# Side-chain swaps in a minibinder against a DUF4268 domain-containing protein

Target, a DUF4268 domain-containing protein from Bacillaceae: MREEKYVKLFLKAVSNKINAETDYTANYNGSRDYFVGYQFLKMNWRFVFVYKKYHHAELFIESYQTEFADKIQSVFDLYKANIELLVGHKLHIVPGLKNRSLIRLMIKLDYQDSELSLDERVEEYVGIFKKFKSSLELLFKFSD

Starting design, an 81-residue minibinder: HKSEDEIEVESLIKDAKEARKRNNKIIKKLKKLLKSSKGKSGKSKKEIKKLLKEKKKNKKTLKAFIKILKKLRKKIKKKNQ

The predicted pose of the binder on its target:
Amino acid sequence: MREEKYVKLFLKAVSNKINAETDYTANYNGSRDYFVGYQFLKMNWRFVFVYKKYHHAELFIESYQTEFADKIQSVFDLYKANIELLVGHKLHIVPGLKNRSLIRLMIKLDYQDSELSLDERVEEYVGIFKKFKSSLELLFKFSD
Amino acid sequence: HKSEDEIEVESLIKDAKEARKRNNKIIKKLKKLLKSSKGKSGKSKKEIKKLLKEKKKNKKTLKAFIKILKKLRKKIKKKNQ
């Protein structure tokens, strides 16, 4: 109940801040513990924003296209350590649905014992999103 | 005027340099802690050495990343002329 309201407040604030401060569109409808952004880089890729009631947050990019899996695997193999040091958190490759050509590239944040306020968590989470998005944009556009 | 890609890569370079500065401060602290641990438990000293090795590896990784980002910035500027 209070945790469920916290989840919705967090995700609404994240959505508002992303839409206000970046060129990426991601609208929270207020019903779930996650929301999905619009298409990224014309590759049918989408960012997904997750905040669980136990204060575990996830931020990941996914696609059902084979080209995305290959591209993400390449970025992970070559730039995992670089992106991790930039964002200050571990980077994970996680399987998608049952299709093995689908993967997710994920950052996990643990706020369970954090002294940060809701606003401070939103600031950190969106800051990480911006660094993650910009890294992927630049590496995908210009590292070929 | 700078393009959005130029602004983004310059922002990432700034962020990577800030990460390097924080990492270098940790290296300095670990070196001081290692010096003050002379005559102390070998287990505690071993843990400090392990962390120092990790942070020195991170220093090299960040230096290389900043070089990659600067090369990317150059490519972006050339494309935008």

The site lies mainly on two helical stretches of the target, one bearing Asn82, Leu85 and Leu86, the other Ser134, Leu138 and Phe142. Charged residues, including Lys131, Glu137 and Lys141, accompany the second stretch. Helix 1 of the binder runs along this stretch, while helix 2 reaches from target Leu85 to Phe142.

Every statement about binding rests on a computed assessment of a predicted structure, and nothing is measured. Each step applies one or two swaps to the template, the best design so far.

## 1. L12M and K75M

As a result of L12M and K75M, much of the predicted affinity toward the target is lost. In the template, binder Leu12 rests against target Ser134 and Leu138, while binder Lys75 only grazes target Phe142. The variant cannot be placed reliably on the target. Losing the fit of the branched leucine is a plausible cause, but the two swaps are not separated.

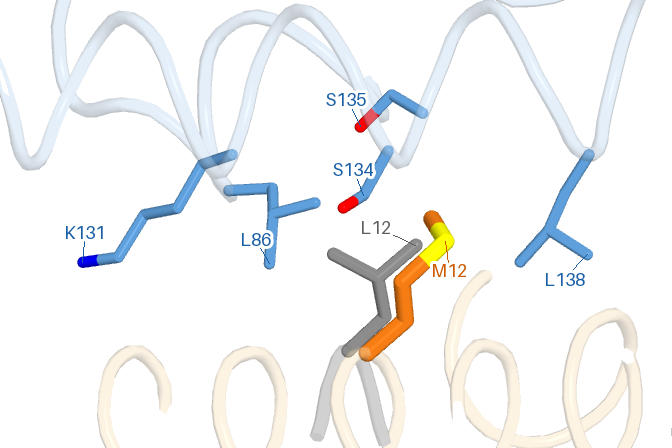
L12M, with the old side chain in gray, the new one in orange, and target Leu86, Lys131, Ser134, Ser135 and Leu138 in blue. The close-ups each come from a single predicted structure, whose polar contacts are dashed; the description keeps to bonds found in a majority of the models.

## 2. T61K and L72W

The pair T61K and L72W registers as a predicted regression from the template. Binder Thr61 lies against target Ala81, Asn82 and Leu85, and binder Leu72 against target Phe142. Both replacements are larger and may overfill these positions, although the variant yields no dependable bound structure in which to check.

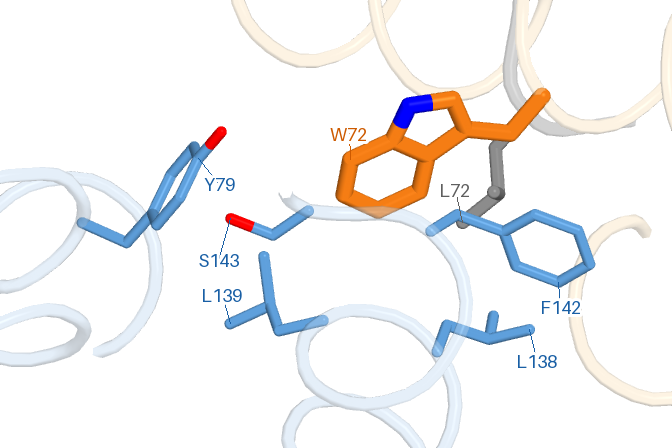
L72W, shown with target Tyr79, Leu138, Leu139 and Phe142.

## 3. E4L

The modelled interface after E4L is plausibly as stable as before. Binder Glu4 sits near target Asp23, a like charge, whereas the leucine finds no lasting partner. Removing the apparent repulsion brings no evident benefit, perhaps because water already screens it, and the template keeps Glu4.

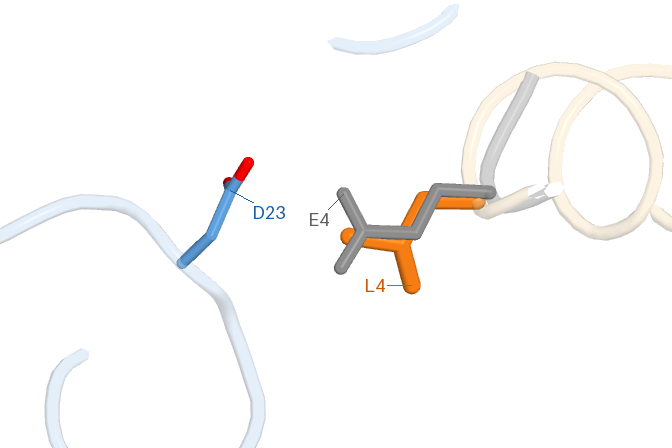
E4L, shown with target Asp23.

## 4. V9I

Against the template, V9I is predicted to leave binding essentially unchanged. Valine and isoleucine both meet target Leu138, and binder Leu12 picks up a contact with target Leu86 in the variant. The position seems to accept either β-branched hydrophobic residue without rewarding the extra carbon, so Val9 stays.

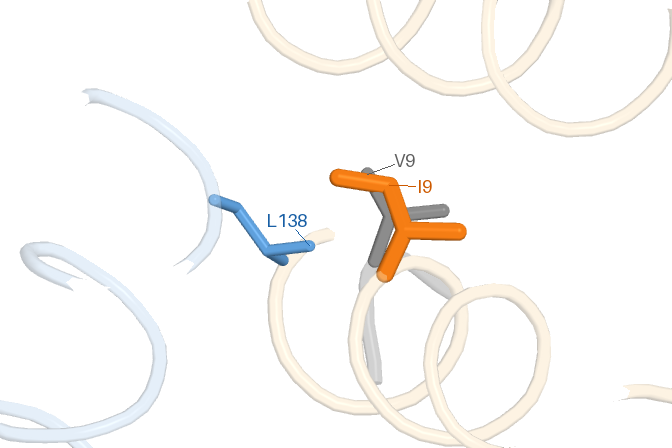
V9I, shown with target Leu138.

## 5. L12W

The L12W variant is expected to lose a great deal of affinity for the target. Leucine fits against target Ser134 and Leu138, but with tryptophan no trustworthy complex emerges. Because this swap stands alone, the loss belongs to binder position 12, where the rigid indole is probably too bulky for the space.

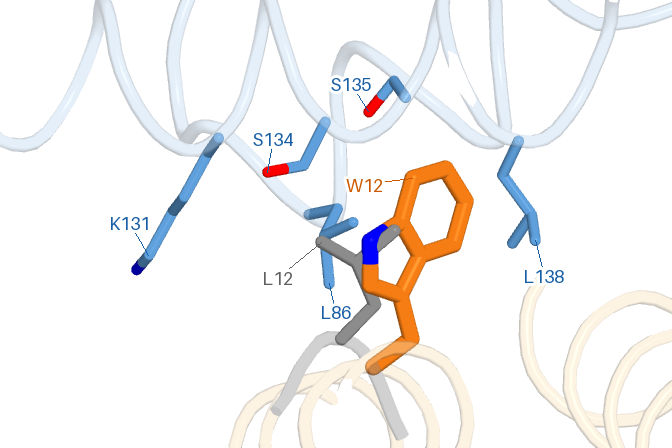
L12W among target Leu86, Lys131, Ser134, Ser135 and Leu138.

## 6. L72A

As a result of L72A, predicted affinity is lost. Binder Leu72 touches the ring of target Phe142, and shortening it to alanine leaves the binder's placement uncertain. A methyl group presumably cannot reach far enough to cover that aromatic surface.

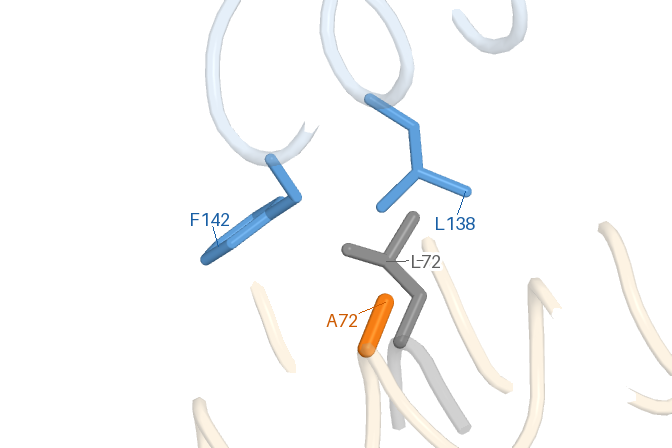
L72A, shown with target Leu138 and Phe142.

## 7. A64N

The swap A64N registers as a computed improvement on the template. Neither alanine nor asparagine at this position in helix 2 holds a persistent contact with the target, so the contacts do not explain the gain. Asn64 is carried forward.

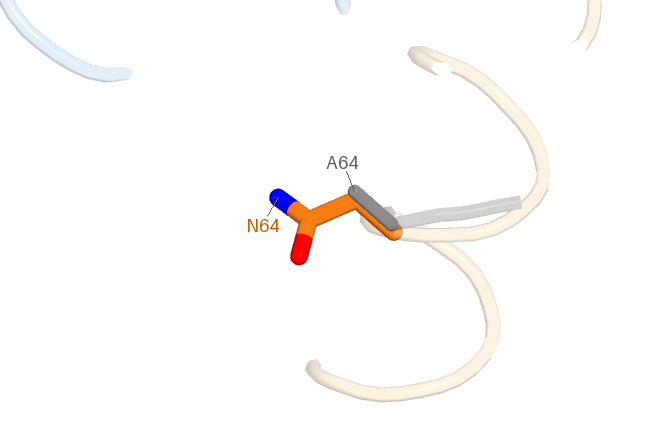
A64N, with no target residue near enough to be drawn.

## 8. E8T

The modelled interface after E8T is plausibly more stable. Binder Glu8 touches target Leu138 but brings its negative charge close to target Glu137. Threonine keeps the Leu138 contact and also settles against target Ser134. Relief of repulsion and the fit of a compact side chain may both contribute, and Thr8 joins the template.

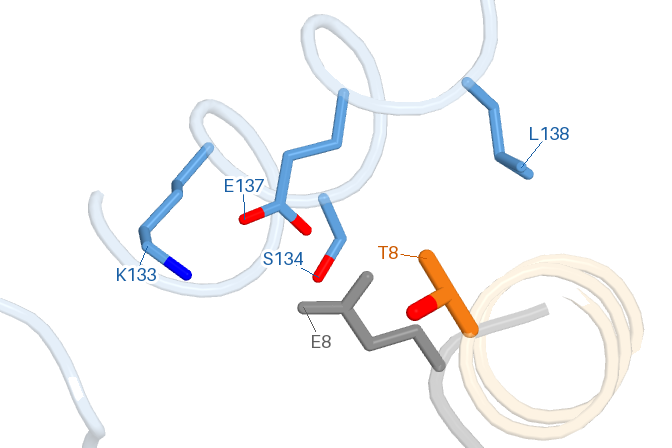
E8T beside target Lys133, Ser134, Glu137 and Leu138.

## 9. T61M and F65Q

Against the template, T61M with F65Q is predicted to make a far poorer binder. Binder Thr61 and Phe65 both lean on target Asn82, with Thr61 also reaching Ala81 and Leu85. The variant has no well-defined position on the target. Either lengthening the threonine or trading the aromatic ring for a flexible amide could disrupt this patch.

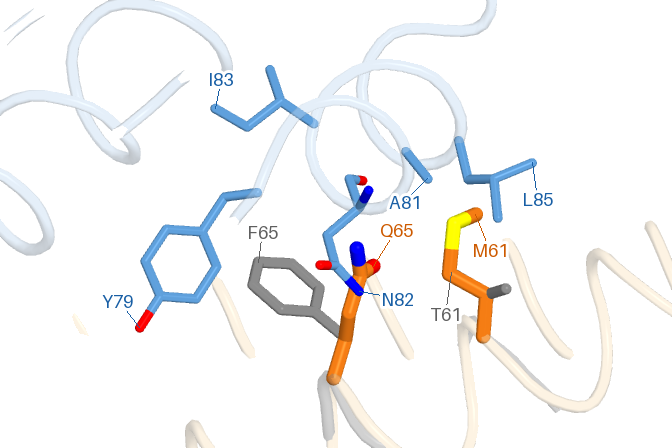
F65Q and T61M laid onto the earlier design's pose, with target Tyr79, Ala81, Asn82, Ile83 and Leu85.

## 10. A16V and L72I

The variant carrying A16V and L72I is expected to gain affinity. Binder residue 16 only brushes target Leu86, before and after. Ile72 keeps the leucine's contact with target Phe142 and adds Leu138, while binder Lys75 gains a hydrogen bond to the Phe142 backbone. The contacts point toward position 72, where branching nearer the backbone may suit the hydrophobic surface, but neither swap is tested alone. Both enter the template.

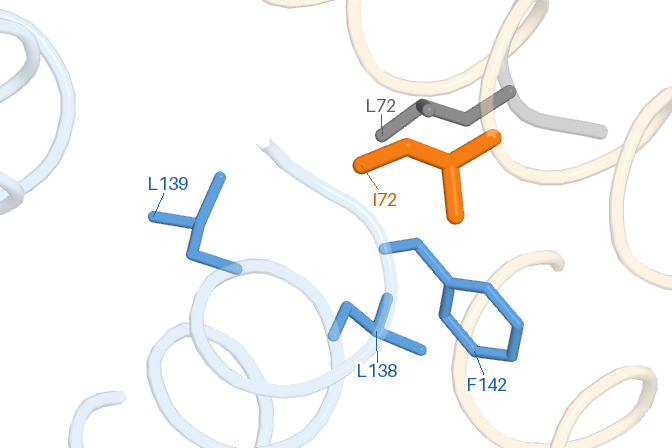
L72I beside target Leu138, Leu139 and Phe142.

## 11. D15E and I76F

As a result of D15E and I76F, predicted affinity falls sharply. The longer Glu15 turns a marginal contact with target Lys131 into packing and a salt bridge, while binder residue 76 moves from target Phe142 to Leu138. Binder Asp5 loses its Phe142 contact, and the hydrogen bonds from binder Lys75 to Phe142 and from the binder backbone at Thr61 to target Asn82 disappear. The larger ring may displace the binder at a cost that the salt bridge cannot repay, though the swaps are not separated.

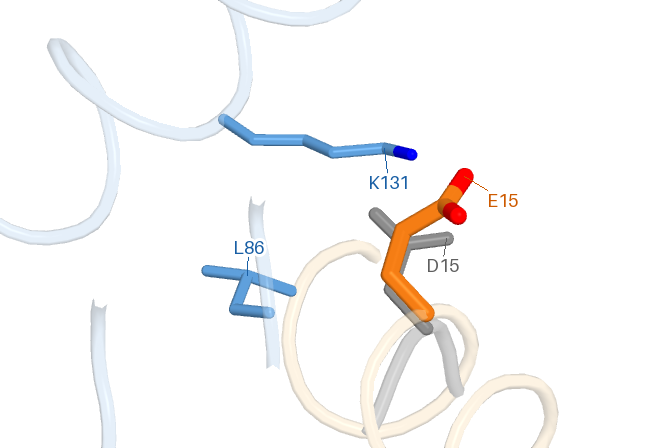
D15E, shown with target Leu86 and Lys131.

## 12. V9I and L62F

The pair V9I and L62F marks a predicted regression from the template. The partners are unchanged, with binder residue 9 on target Leu138 and binder residue 62 on target Leu85. Since V9I is neutral on the earlier template in step 4, suspicion falls on Phe62, whose flat ring may fit Leu85 less well than leucine does.

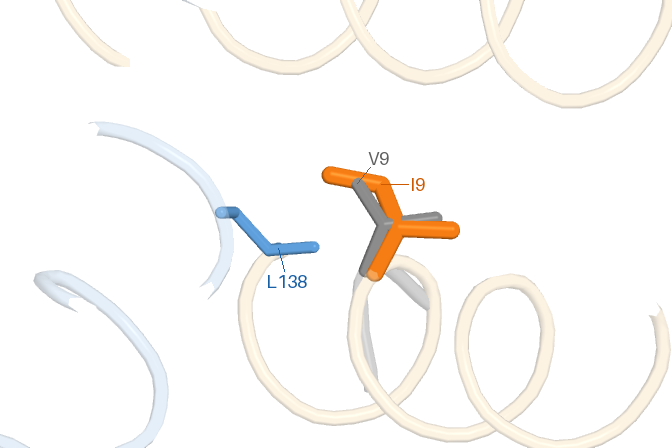
V9I beside target Leu138.

## 13. I72E and K75R

The modelled interface after I72E and K75R is plausibly far less stable. Glu72 still lies against target Leu138 and Phe142, but placing a carboxylate on nonpolar groups probably carries a desolvation cost. Arg75 gives up the hydrogen bond to the Phe142 backbone and approaches the like charge of target Lys141. Binder Asp5 also parts from Phe142, and binder Thr8 and Val9 from Leu138. New contacts from binder Asp15 and Ile68 to target Lys131 and Phe142, respectively, do not compensate.

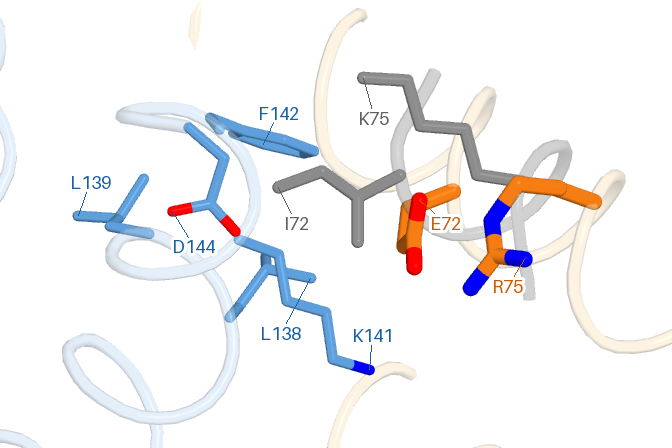
I72E and K75R among target Leu138, Leu139, Lys141, Phe142 and Asp144.

## 14. F65L

Against the template, F65L is predicted to leave a much poorer binder. Binder Phe65 spans target Asn82 and Leu86, whereas leucine reaches only Asn82. This single swap suggests that hydrophobic character is not enough here, and that the reach and breadth of the ring matter.

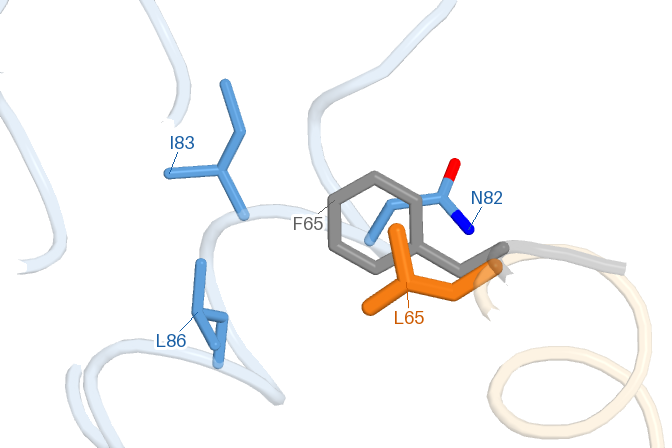
F65L beside target Asn82, Ile83 and Leu86.

## 15. V9Y and F65S

The variant carrying V9Y and F65S is expected to lose much of its affinity. Tyrosine puts a large ring where binder Val9 meets target Leu138, and serine removes the ring that covers target Asn82 and Leu86. No reliable binding arrangement results. In view of step 14, losing Phe65 could be sufficient, and the effect of Tyr9 remains unknown.

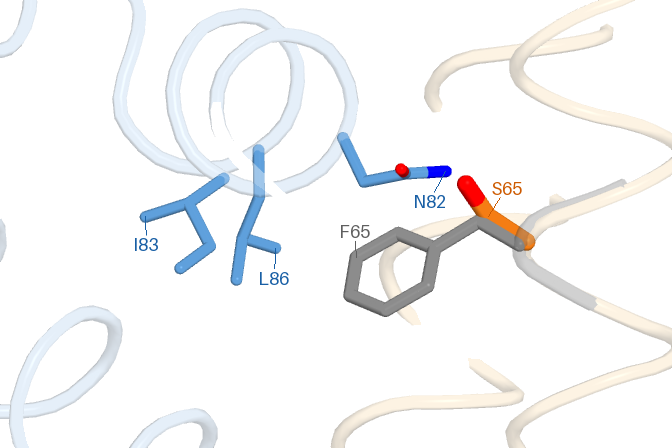
F65S laid onto the earlier design's pose, with target Asn82, Ile83 and Leu86.

## 16. T8Q

As a result of T8Q, computed affinity is lost. Glutamine retains the threonine's contacts with target Ser134 and Leu138 and adds hydrogen bonds to Ser134 and Glu137. Binder Asp15 also meets target Lys131, and binder Lys75 forms a salt bridge with target Asp144, but the backbone hydrogen bond from binder Thr61 to target Asn82 is gone. The added polar bonds may be worth little, since they compete with water and restrain flexible side chains.

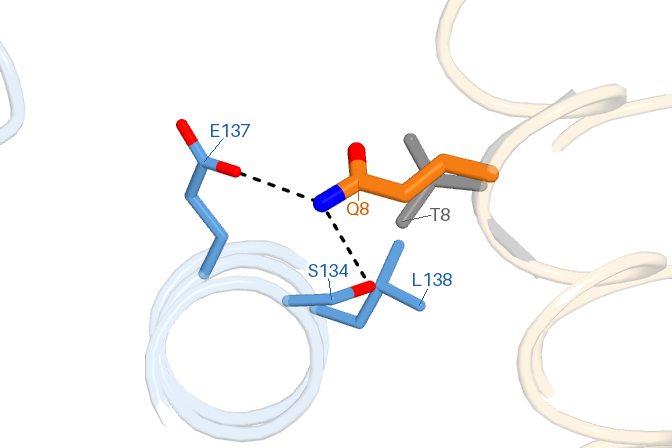
T8Q beside target Ser134, Glu137 and Leu138.

## 17. F65R and I72V

The pair F65R and I72V registers as a large predicted regression. Arginine brings a charge where binder Phe65 covers target Asn82 and Leu86, and valine shortens the side chain that bridges target Leu138 and Phe142. The variant's placement is too uncertain to assign contacts. The sensitivity of position 65 makes arginine the likelier cause, although valine may contribute.

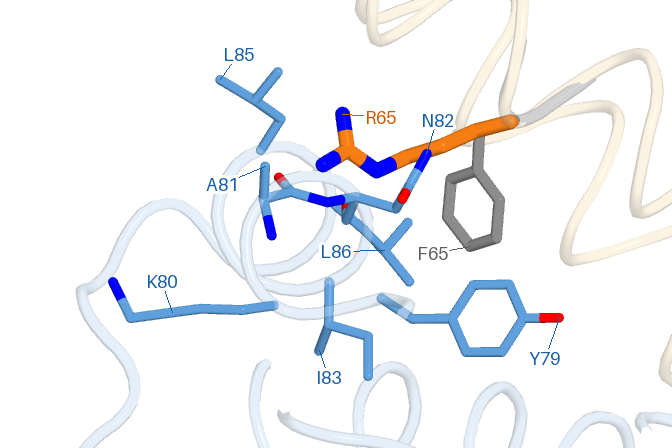
F65R laid onto the earlier design's pose, with target residues including Tyr79, Asn82, Leu85 and Leu86.

## 18. L62I

The modelled interface after L62I is plausibly less stable. Isoleucine still touches target Leu85, but neighbouring binder Thr61 no longer does, and a new hydrogen bond from binder Asn64 to target Asn82 does not make up the difference. As the two side chains are isomers, shape rather than size appears to matter here.

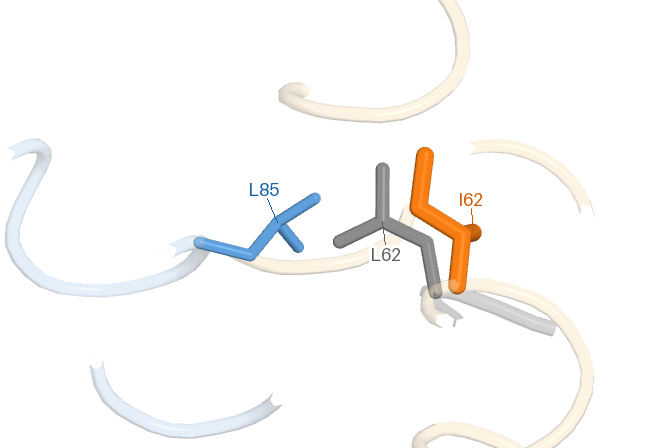
L62I, shown with target Leu85.

## 19. T8L and T61G

Against the template, T8L with T61G is predicted to give a poorer binder. Leu8 adds target Glu137 to the existing Ser134 and Leu138 contacts. Gly61 only skims target Asn82 and Leu85, losing the threonine's close packing and backbone hydrogen bond. Binder Leu12 leaves target Leu86, binder Lys75 loses its bond to target Phe142, and binder Glu4 moves away from target Asp23. Glycine, which lacks a side chain and tends to weaken helices, is a plausible but unproven cause.

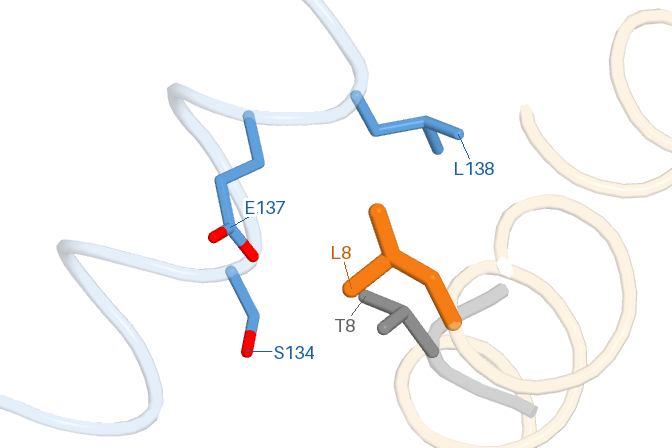
T8L beside target Ser134, Glu137 and Leu138.

## The final design and what the target favors

The best design is the template from step 10. It carries E8T, A16V, A64N and L72I, has a confidently modelled interface, and is predicted to bind far better than the starting design.

Final sequence: HKSEDEITVESLIKDVKEARKRNNKIIKKLKKLLKSSKGKSGKSKKEIKKLLKEKKKNKKTLKNFIKILKKIRKKIKKKNQ

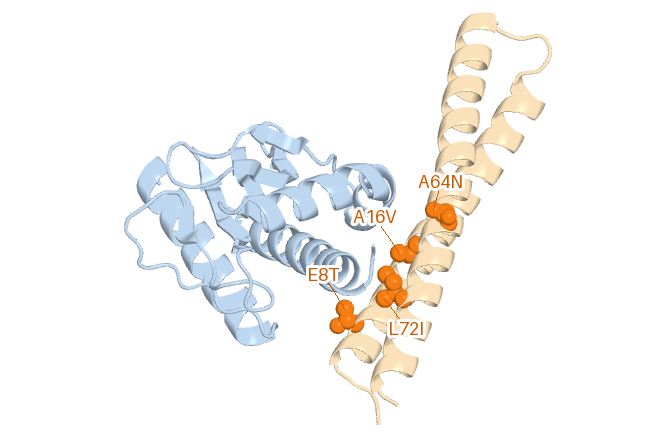
The final complex, with the target in pale blue, the binder in pale orange, and the side chains that differ from the start as orange spheres.

On binder helix 2, the predictions favor phenylalanine at 65 across target Asn82 and Leu86, with leucine at 62 against target Leu85. Compact threonine appears to suit 61, although it is only ever replaced alongside another swap. Position 72 favors a medium-sized aliphatic residue, with isoleucine reaching both target Leu138 and Phe142, and binder Lys75 and Ile76 add contacts to Phe142. Asparagine is favored at 64 for no evident structural reason, and Val16 on the other helix is supported only in company with Ile72.

On binder helix 1, the predictions favor small, uncharged threonine at 8 near target Glu137, valine or isoleucine at 9 against target Leu138, and leucine at 12 among target Leu86, Ser134 and Ser135. They disfavor tryptophan at 12, alanine at 72 and loss of the ring at 65. Paired swaps also caution against charge at 72 and against aromatic residues at 62, 72 or 76. Overall, closely fitting nonpolar side chains serve predicted affinity at this site better than additional salt bridges or side-chain hydrogen bonds.